Mutational analysis of a nanobody modelled against a YCII-related domain-containing protein

The target was a YCII-related domain-containing protein from an Actinomycetota bacterium.

Target sequence: MLGRPGPRTRDPIQNTEPYGSLYRSSKQCVIRKLTAVPKRVVVVWRAGPTWTSGGVREQPGWDAHADFIDALIENGTFVMGGPFGDNSGSMSLLEGLTVDEARRIIADDPFVANGVFVLADVREWDVFVDELTARI

Starting nanobody sequence, numbered sequentially along the chain: QVQLQESGGGLVQAGGSLRLSCAASGYTFSSLDFGWYRQAPGKEREFVAAISRDGSTYYADSVKGRFTISRDNAKNTVYLQMNSLKPEDTAVYYCAAKGDMGPGPDYWGQGTQVTVSS

Modelled complex:
């Protein structure tokens, strides 16, 4: 029986060169050298009037909401998201669409229909720094 | 700080109607969501209906089609119109208001008794 994959190495160099090292210019600020700026659409939700207690996974309609989000993941739209730590709301990052397209798509979320989520904001975000992707 | 005062409760025969009112004061009414909850003796408080600050409405399945929540921002008042009342609707009804502090209401009224007789 096969178990889970083995652990990944922690080696910061992950190419085939045995002794090569990759150096950034140690004195240059990366943000000043940007020539292409990735764009995301930021969606901010607040906990709606039917989110009465507990975490987002405990709310009515969670399975339908999860299916909706999974579809966005599968078609490449959903980058990352989750509830705020205090359960006051949630944030999602989307890509590959305009703010107007995002508004139309997210209005179909089952959590919008049942009042668990209420939209607080939708805006374009120019991503100058993304150190999370660099660490994976 | 928000103060909430319910009125309009009472005794009514099954099939009858009542309209509850909730007067709100102390904060910007238009920035809050409001809801109605109820608690029968020996039971936990349960959600009945809610209205968001944008006017969207939500109902528990047990009251859909019979109850209507509304708000009047000019009068700082929330209403619950209760039609086709059943004995199972007997409870203390509470008005509640929610800001942005987290899940669930931040402010509660004192409650008004609704009794539905057979």
């Amino acid at each position: 029986m096969l178990g889970r994959p083995g652990p990944r190495t922690r080696d910061p160099i992950q190419n085939t060169e045995p002794y090569g090292s990759l150096y950034r210019s140690s004195k240059q600020c990366v943000i000043r050298k940007l020539t292409a700026v990735p764009k995301r659409v930021v969606v901010v939700w607040r906990a709606g009037p039917t989110w009465t207690s507990g975490g987002v996974r405990e709310q009515p309609g969670w399975d339908a909401h999860a299916d909706f989000i999974d579809a966005l993941i599968e078609n490449g739209t959903f980058v990352m998201g989750g509830p705020f730590g205090d359960n006051s709301g949630s944030m999602s990052l989307l890509e590959g669409l305009t703010v107007d397209e995002a508004r139309r798509i997210i209005a179909d979320d089952p959590f919008v229909a049942n009042g668990v989520f209420v939209l607080a904001d939708v805006r374009e975000w120019d991503v100058f720094v993304d150190e999370l992707t660099a660490r994976i | 700080q928000v103060q909430l005062q319910e009125s309009g409760g009472g005794l009514v025969q099954a099939g009858g109607s009542l309209r509850l009112s909730c007067a709100a004061s102390g904060y910007t009414f238009s920035s809050l969501d409001f809801g109605w909850y109820r608690q029968a003796p020996g039971k936990e408080r349960e959600f009945v209906a809610a209205i968001s600050r944008d006017g969207s409405t939500y109902y528990a399945d047990s009251v859909k089609g019979r109850f209507t929540i509304s708000r009047d921002n000019a009068k700082n008042t929330v209403y619950l119109q209760m039609n086709s009342l059943k004995p199972e609707d007997t409870a203390v009804y509470y008005c509640a208001a929610k800001g942005d502090m987290g899940p669930g209401p931040d402010y509660w009224g004192q409650g008004t008794q609704v009794t539905v007789s057979s």

None of the nanobodies described here was made or assayed, and all structures and effects on binding are computed predictions.

The first design carried D33Q in CDR1 and was expected to reduce affinity relative to the starting nanobody, its parent. Asp33 had formed a salt bridge with target Arg46, whereas the glutamine variant could not be placed reliably on the target. Glutamine can form hydrogen bonds but has no charge, so loss of the ion pair was the likely cause. Asp33 was retained.

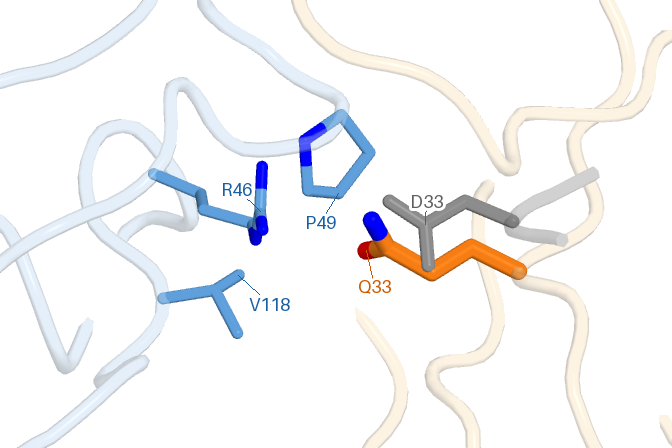
D33Q with target Arg46, Pro49 and Val118, showing the old side chain in gray, the new one in orange and the target's residues in blue. In every panel, a dashed line is a polar contact in that particular model; the text goes by what most predictions agree on, which may be fewer bonds.

The next design combined D54E in CDR2 with G102D and D106R in CDR3, and the predicted effect was positive. Asp54 had lacked a stable contact, but the longer Glu54 reached target Arg46 to form a salt bridge. Gly102 had grazed target Ala47, Asn87 and Ser88, while Asp102 made no persistent contact, and neither did the old or new residue at position 106. Elsewhere, nanobody Ser52 came to rest against target Pro49, Lys98 lost its packing against target Ala47, and Gly104 lost its backbone hydrogen bonds to target Trp51 and Thr52. The new salt bridge was a plausible source of the gain, although the mutations were not examined separately. This design became the parent.

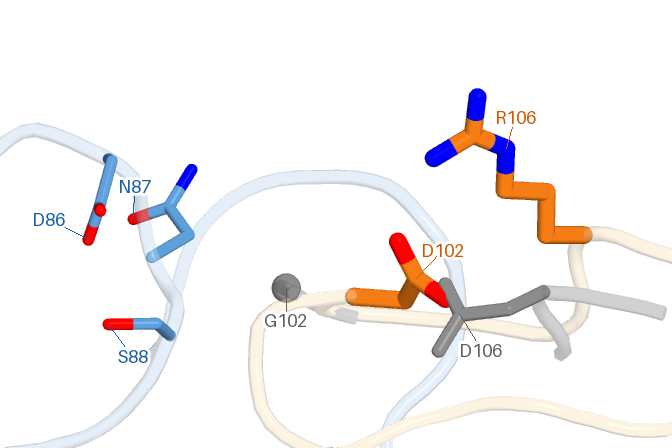
G102D and D106R with target Asp86, Asn87 and Ser88.

D100L, in CDR3, was predicted to be severely damaging. Asp100 had only brushed target Ser88, yet with leucine no dependable binding mode emerged. So slight a contact did not explain the result, and the aspartate may instead have supported the loop conformation or the local charge balance. The mutation was discarded.

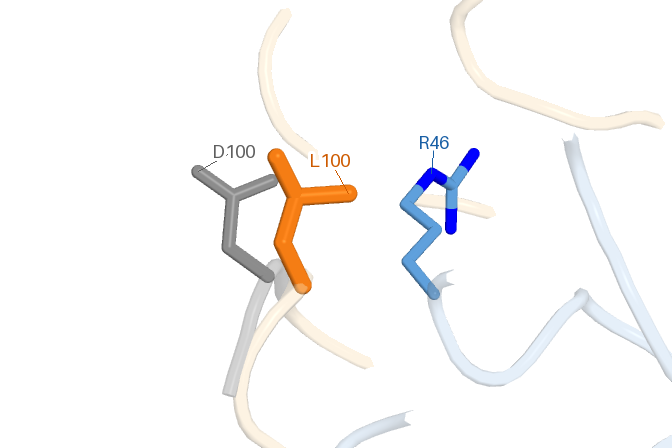
D100L with target Arg46.

The CDR2 mutation Y58N was expected to reduce affinity sharply. Tyr58 had lain against target Pro49, Thr50, Asn114 and Gly115, and without it the position of the nanobody became uncertain. An aromatic ring offers a broad, flat face to proline and to exposed backbone, which a small amide probably could not replace. The parent kept Tyr58.

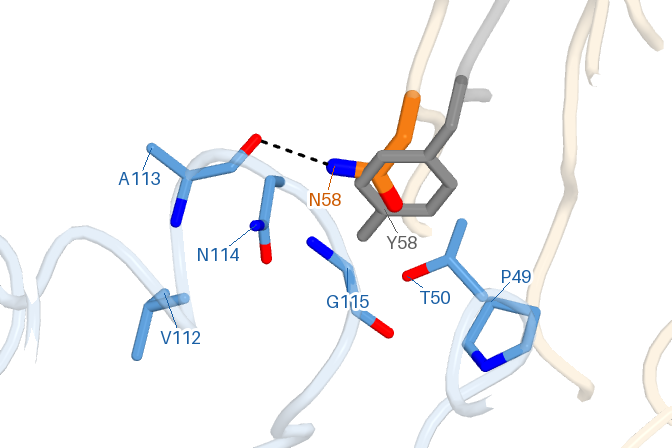
Y58N with target Pro49, Thr50, Asn114 and Gly115.

D100E was predicted to be tolerated, with essentially no change from the parent. Like the aspartate, Glu100 made only marginal contact with target Ser88. Set beside the leucine variant, this suggested that an acidic or polar group mattered more here than exact side-chain length. The mutation was not adopted.

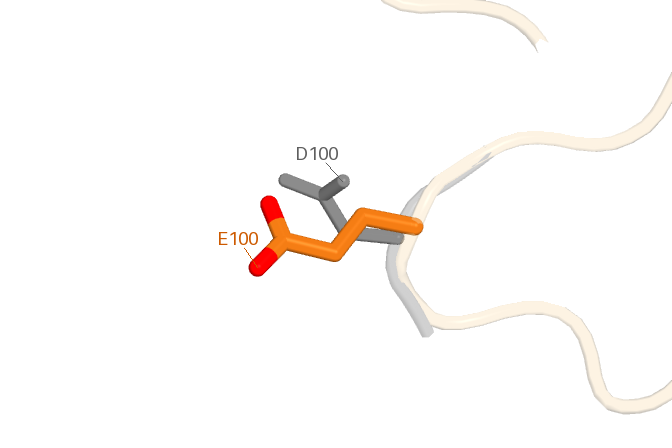
D100E, with no target residue close enough to be drawn.

For E54D, P103Y and P105Y together, the predicted effect was strongly negative. In the parent, Glu54 had paired with target Arg46, Pro103 had lightly touched target Trp51, Thr52 and Asn87, and Pro105 had just reached Trp51. The variant gave no credible arrangement of the complex. Shortening the acid may have broken the salt bridge, and exchanging rigid prolines for bulky tyrosines may have reshaped CDR3, but these effects could not be separated. All three mutations were dropped.

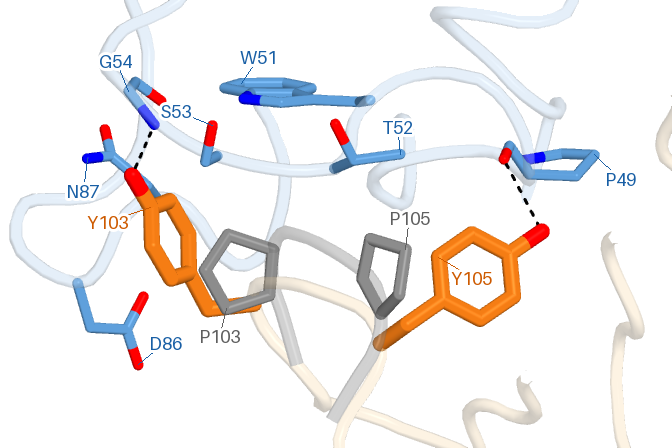
P103Y and P105Y with target Trp51, Thr52 and Asn87.

R53W, in CDR2, was expected to leave affinity about the same. Arg53 had rested against target Arg46, bringing like charges together, and Trp53 preserved the contact without the charge. Relief of that repulsion was apparently insufficient, or was offset by the bulk of the indole ring. The parent was unchanged.

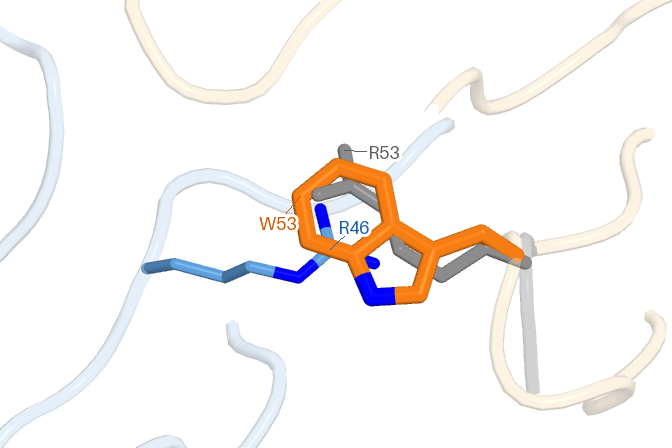
R53W with target Arg46.

A design bearing D33F, A50I and Y58S was predicted to be highly damaging. In the parent, Asp33 had bridged to target Arg46, and Asp33, Ala50 and Tyr58 had all contacted target Pro49, with the tyrosine extending to Thr50, Asn114 and Gly115. The variant could not be positioned with confidence. Loss of the acid and the tyrosine ring offered a reasonable explanation, given the earlier single mutations, and the effect of Ile50 itself remained unknown. None was carried forward.

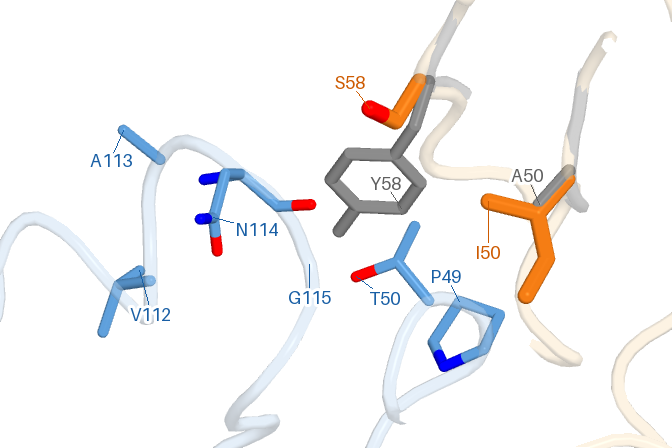
Y58S and A50I, laid onto the parent's pose, with target Pro49, Thr50, Asn114 and Gly115.

The predicted effect of the charge reversal R53D was neutral. In place of the like-charge contact of Arg53, Asp53 formed a salt bridge with target Arg46, and nanobody Asp100 also came against that arginine. However, Glu54 lost its own bridge to Arg46. The neighbouring acids appeared to compete for the same partner, so that one ion pair simply replaced another. Arg53 stayed in the parent.

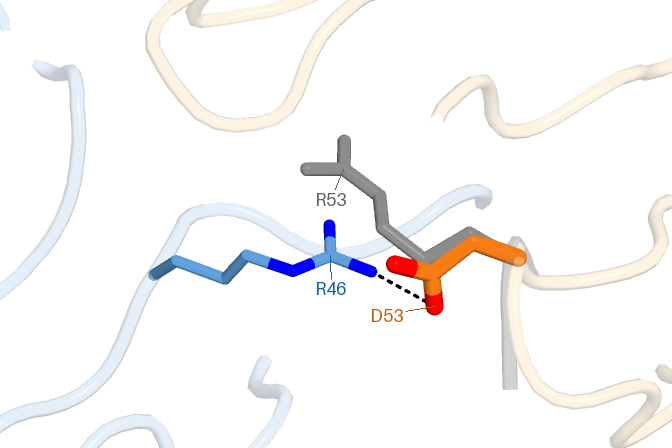
R53D with target Arg46.

M101S, in CDR3, was expected to enhance affinity. Met101 had leaned on target Ser88, whereas Ser101 had no lasting contact with the target, so the contacts did not account for the gain. A small polar residue may have suited the loop better than a long hydrophobic one beside this polar surface. The design was taken as the new parent.

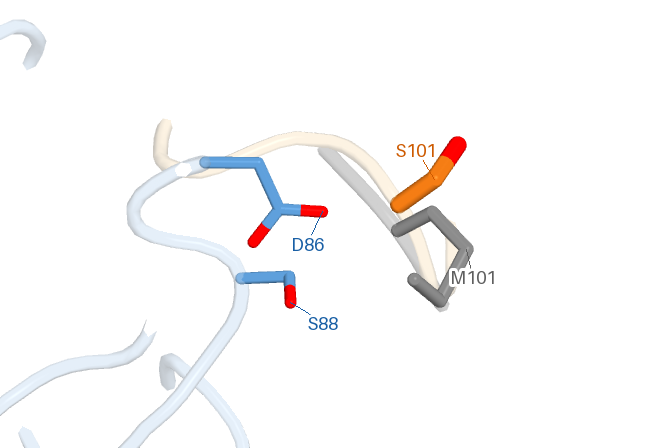
M101S with target Asp86 and Ser88.

With P103L the predicted effect was negative. Pro103 had sat against target Asn87, and Leu103 contacted both Asn87 and Trp51. Because the wider contact brought no benefit, the value of proline may have lain in restraining the CDR3 backbone. Pro103 was kept.

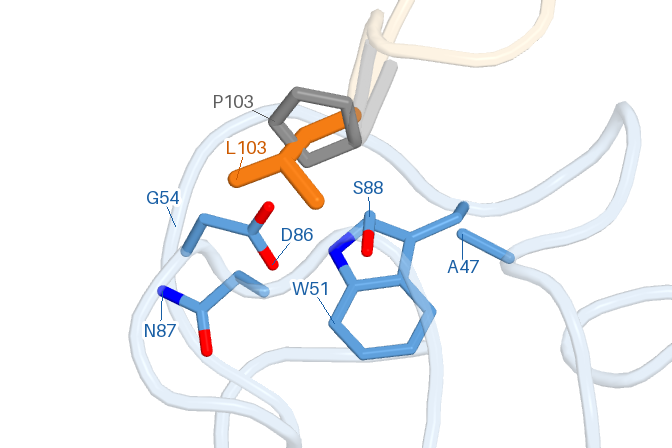
P103L with target Trp51 and Asn87.

D102V was predicted to be tolerated, with no clear gain or loss. Asp102 had made no consistent contact, while Val102 nestled against target Asn87 and Ser88. At the same time, nanobody Tyr58 lost contact with target Thr50. The changes may have cancelled, or a nonpolar group may have gained little from these polar neighbours. The parent retained Asp102.

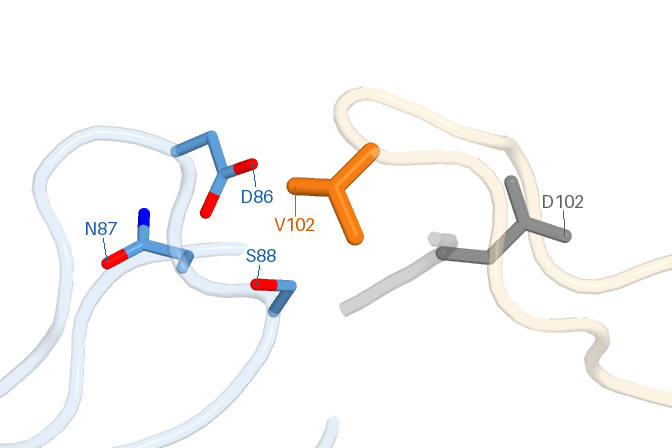
D102V with target Asp86, Asn87 and Ser88.

The mutation R53L was predicted to be advantageous. Leu53 maintained the contact that Arg53 had made with target Arg46, now without like-charge repulsion, and nanobody Asp100 also settled against Arg46. Charge removal alone was an incomplete explanation, since tryptophan and aspartate had brought no gain in the preceding parent. Leucine perhaps fitted the aliphatic part of the arginine while being less bulky than tryptophan and, unlike aspartate, not competing with Glu54. This design became the parent.

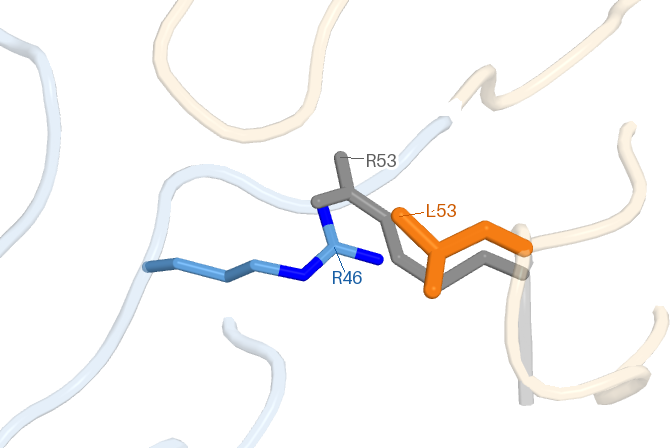
R53L with target Arg46.

D33I was expected to reduce affinity greatly. Asp33 had provided a salt bridge to target Arg46 and a contact with Pro49, and the isoleucine variant had no well-defined placement on the target. Glutamine had also been unfavorable here, which pointed to a need for the carboxylate that neither a neutral polar nor a hydrophobic side chain could meet. The mutation was rejected.

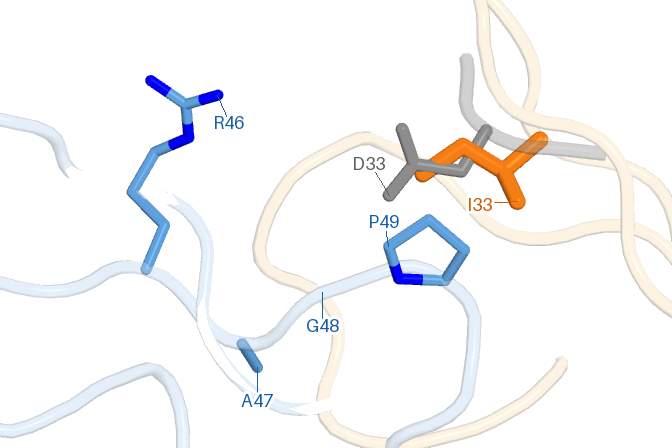
D33I with target Arg46, Ala47, Gly48 and Pro49.

For D100I, the predicted effect was negative. Ile100 lay against target Arg46 as Asp100 had, while nanobody Pro103 exchanged its packing against target Trp51 for a backbone hydrogen bond to that residue. Together with the leucine and glutamate variants, this suggested a preference for an acid, possibly because of the nearby arginine, although no salt bridge was seen from this position. Asp100 was retained.

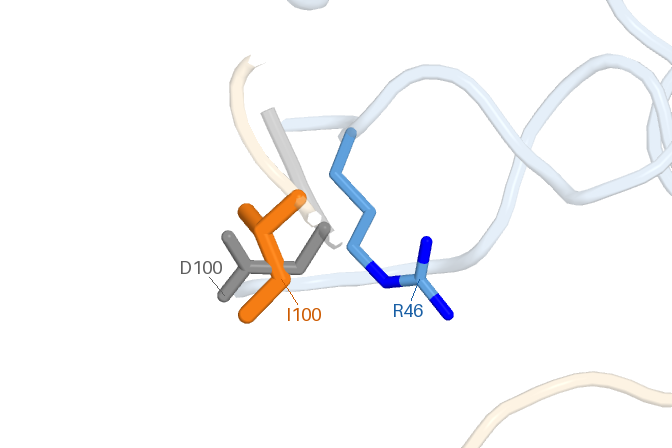
D100I with target Arg46.

The best design overall was the one obtained with R53L, which also carried D54E, M101S, G102D and D106R. Its predicted binding was far better than that of the starting nanobody, and its interface was modelled with moderate confidence.

Final nanobody sequence: QVQLQESGGGLVQAGGSLRLSCAASGYTFSSLDFGWYRQAPGKEREFVAAISLEGSTYYADSVKGRFTISRDNAKNTVYLQMNSLKPEDTAVYYCAAKGDSDPGPRYWGQGTQVTVSS

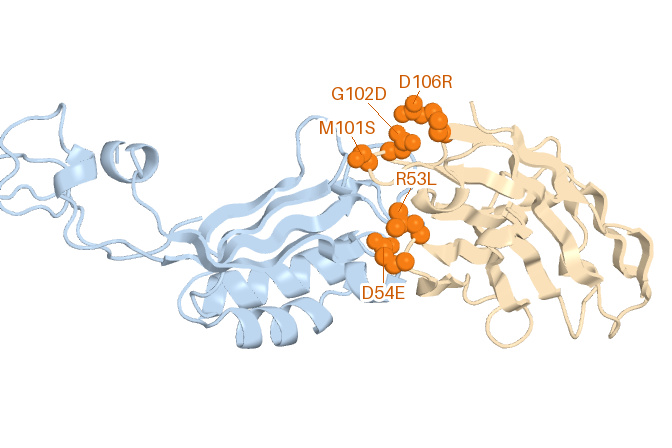
The whole final complex, with the target in pale blue, the nanobody in pale orange and the side chains that differ from the start as orange spheres.

Taken together, the predictions favored a binder that surrounded target Arg46 with complementary side chains. Nanobody Asp33 and Glu54 supplied salt bridges, Leu53 a moderately sized nonpolar contact, and position 100 a further acid. The support for Asp33 came from single mutations, whereas Glu54 was only ever examined in combination. Nanobody Lys98 hydrogen-bonded to the backbone of target Ala47 despite lying close to the positive charge of Arg46, and was never varied.

The adjoining target patch of Pro49, Thr50, Asn114 and Gly115 appeared to call for the broad aromatic ring of nanobody Tyr58, accompanied by Ala50 and Ser52 against Pro49 and framework Phe47 against Thr50. In CDR3, the predictions favored serine over methionine at position 101, and proline at position 103 beside target Trp51 and Asn87. They argued against removing the charge at position 33, replacing Tyr58 with a small polar residue, or placing a branched hydrophobic residue at position 100. A second acid at position 53 offered no predicted advantage, and neither did the added nonpolar contacts at positions 102 and 103.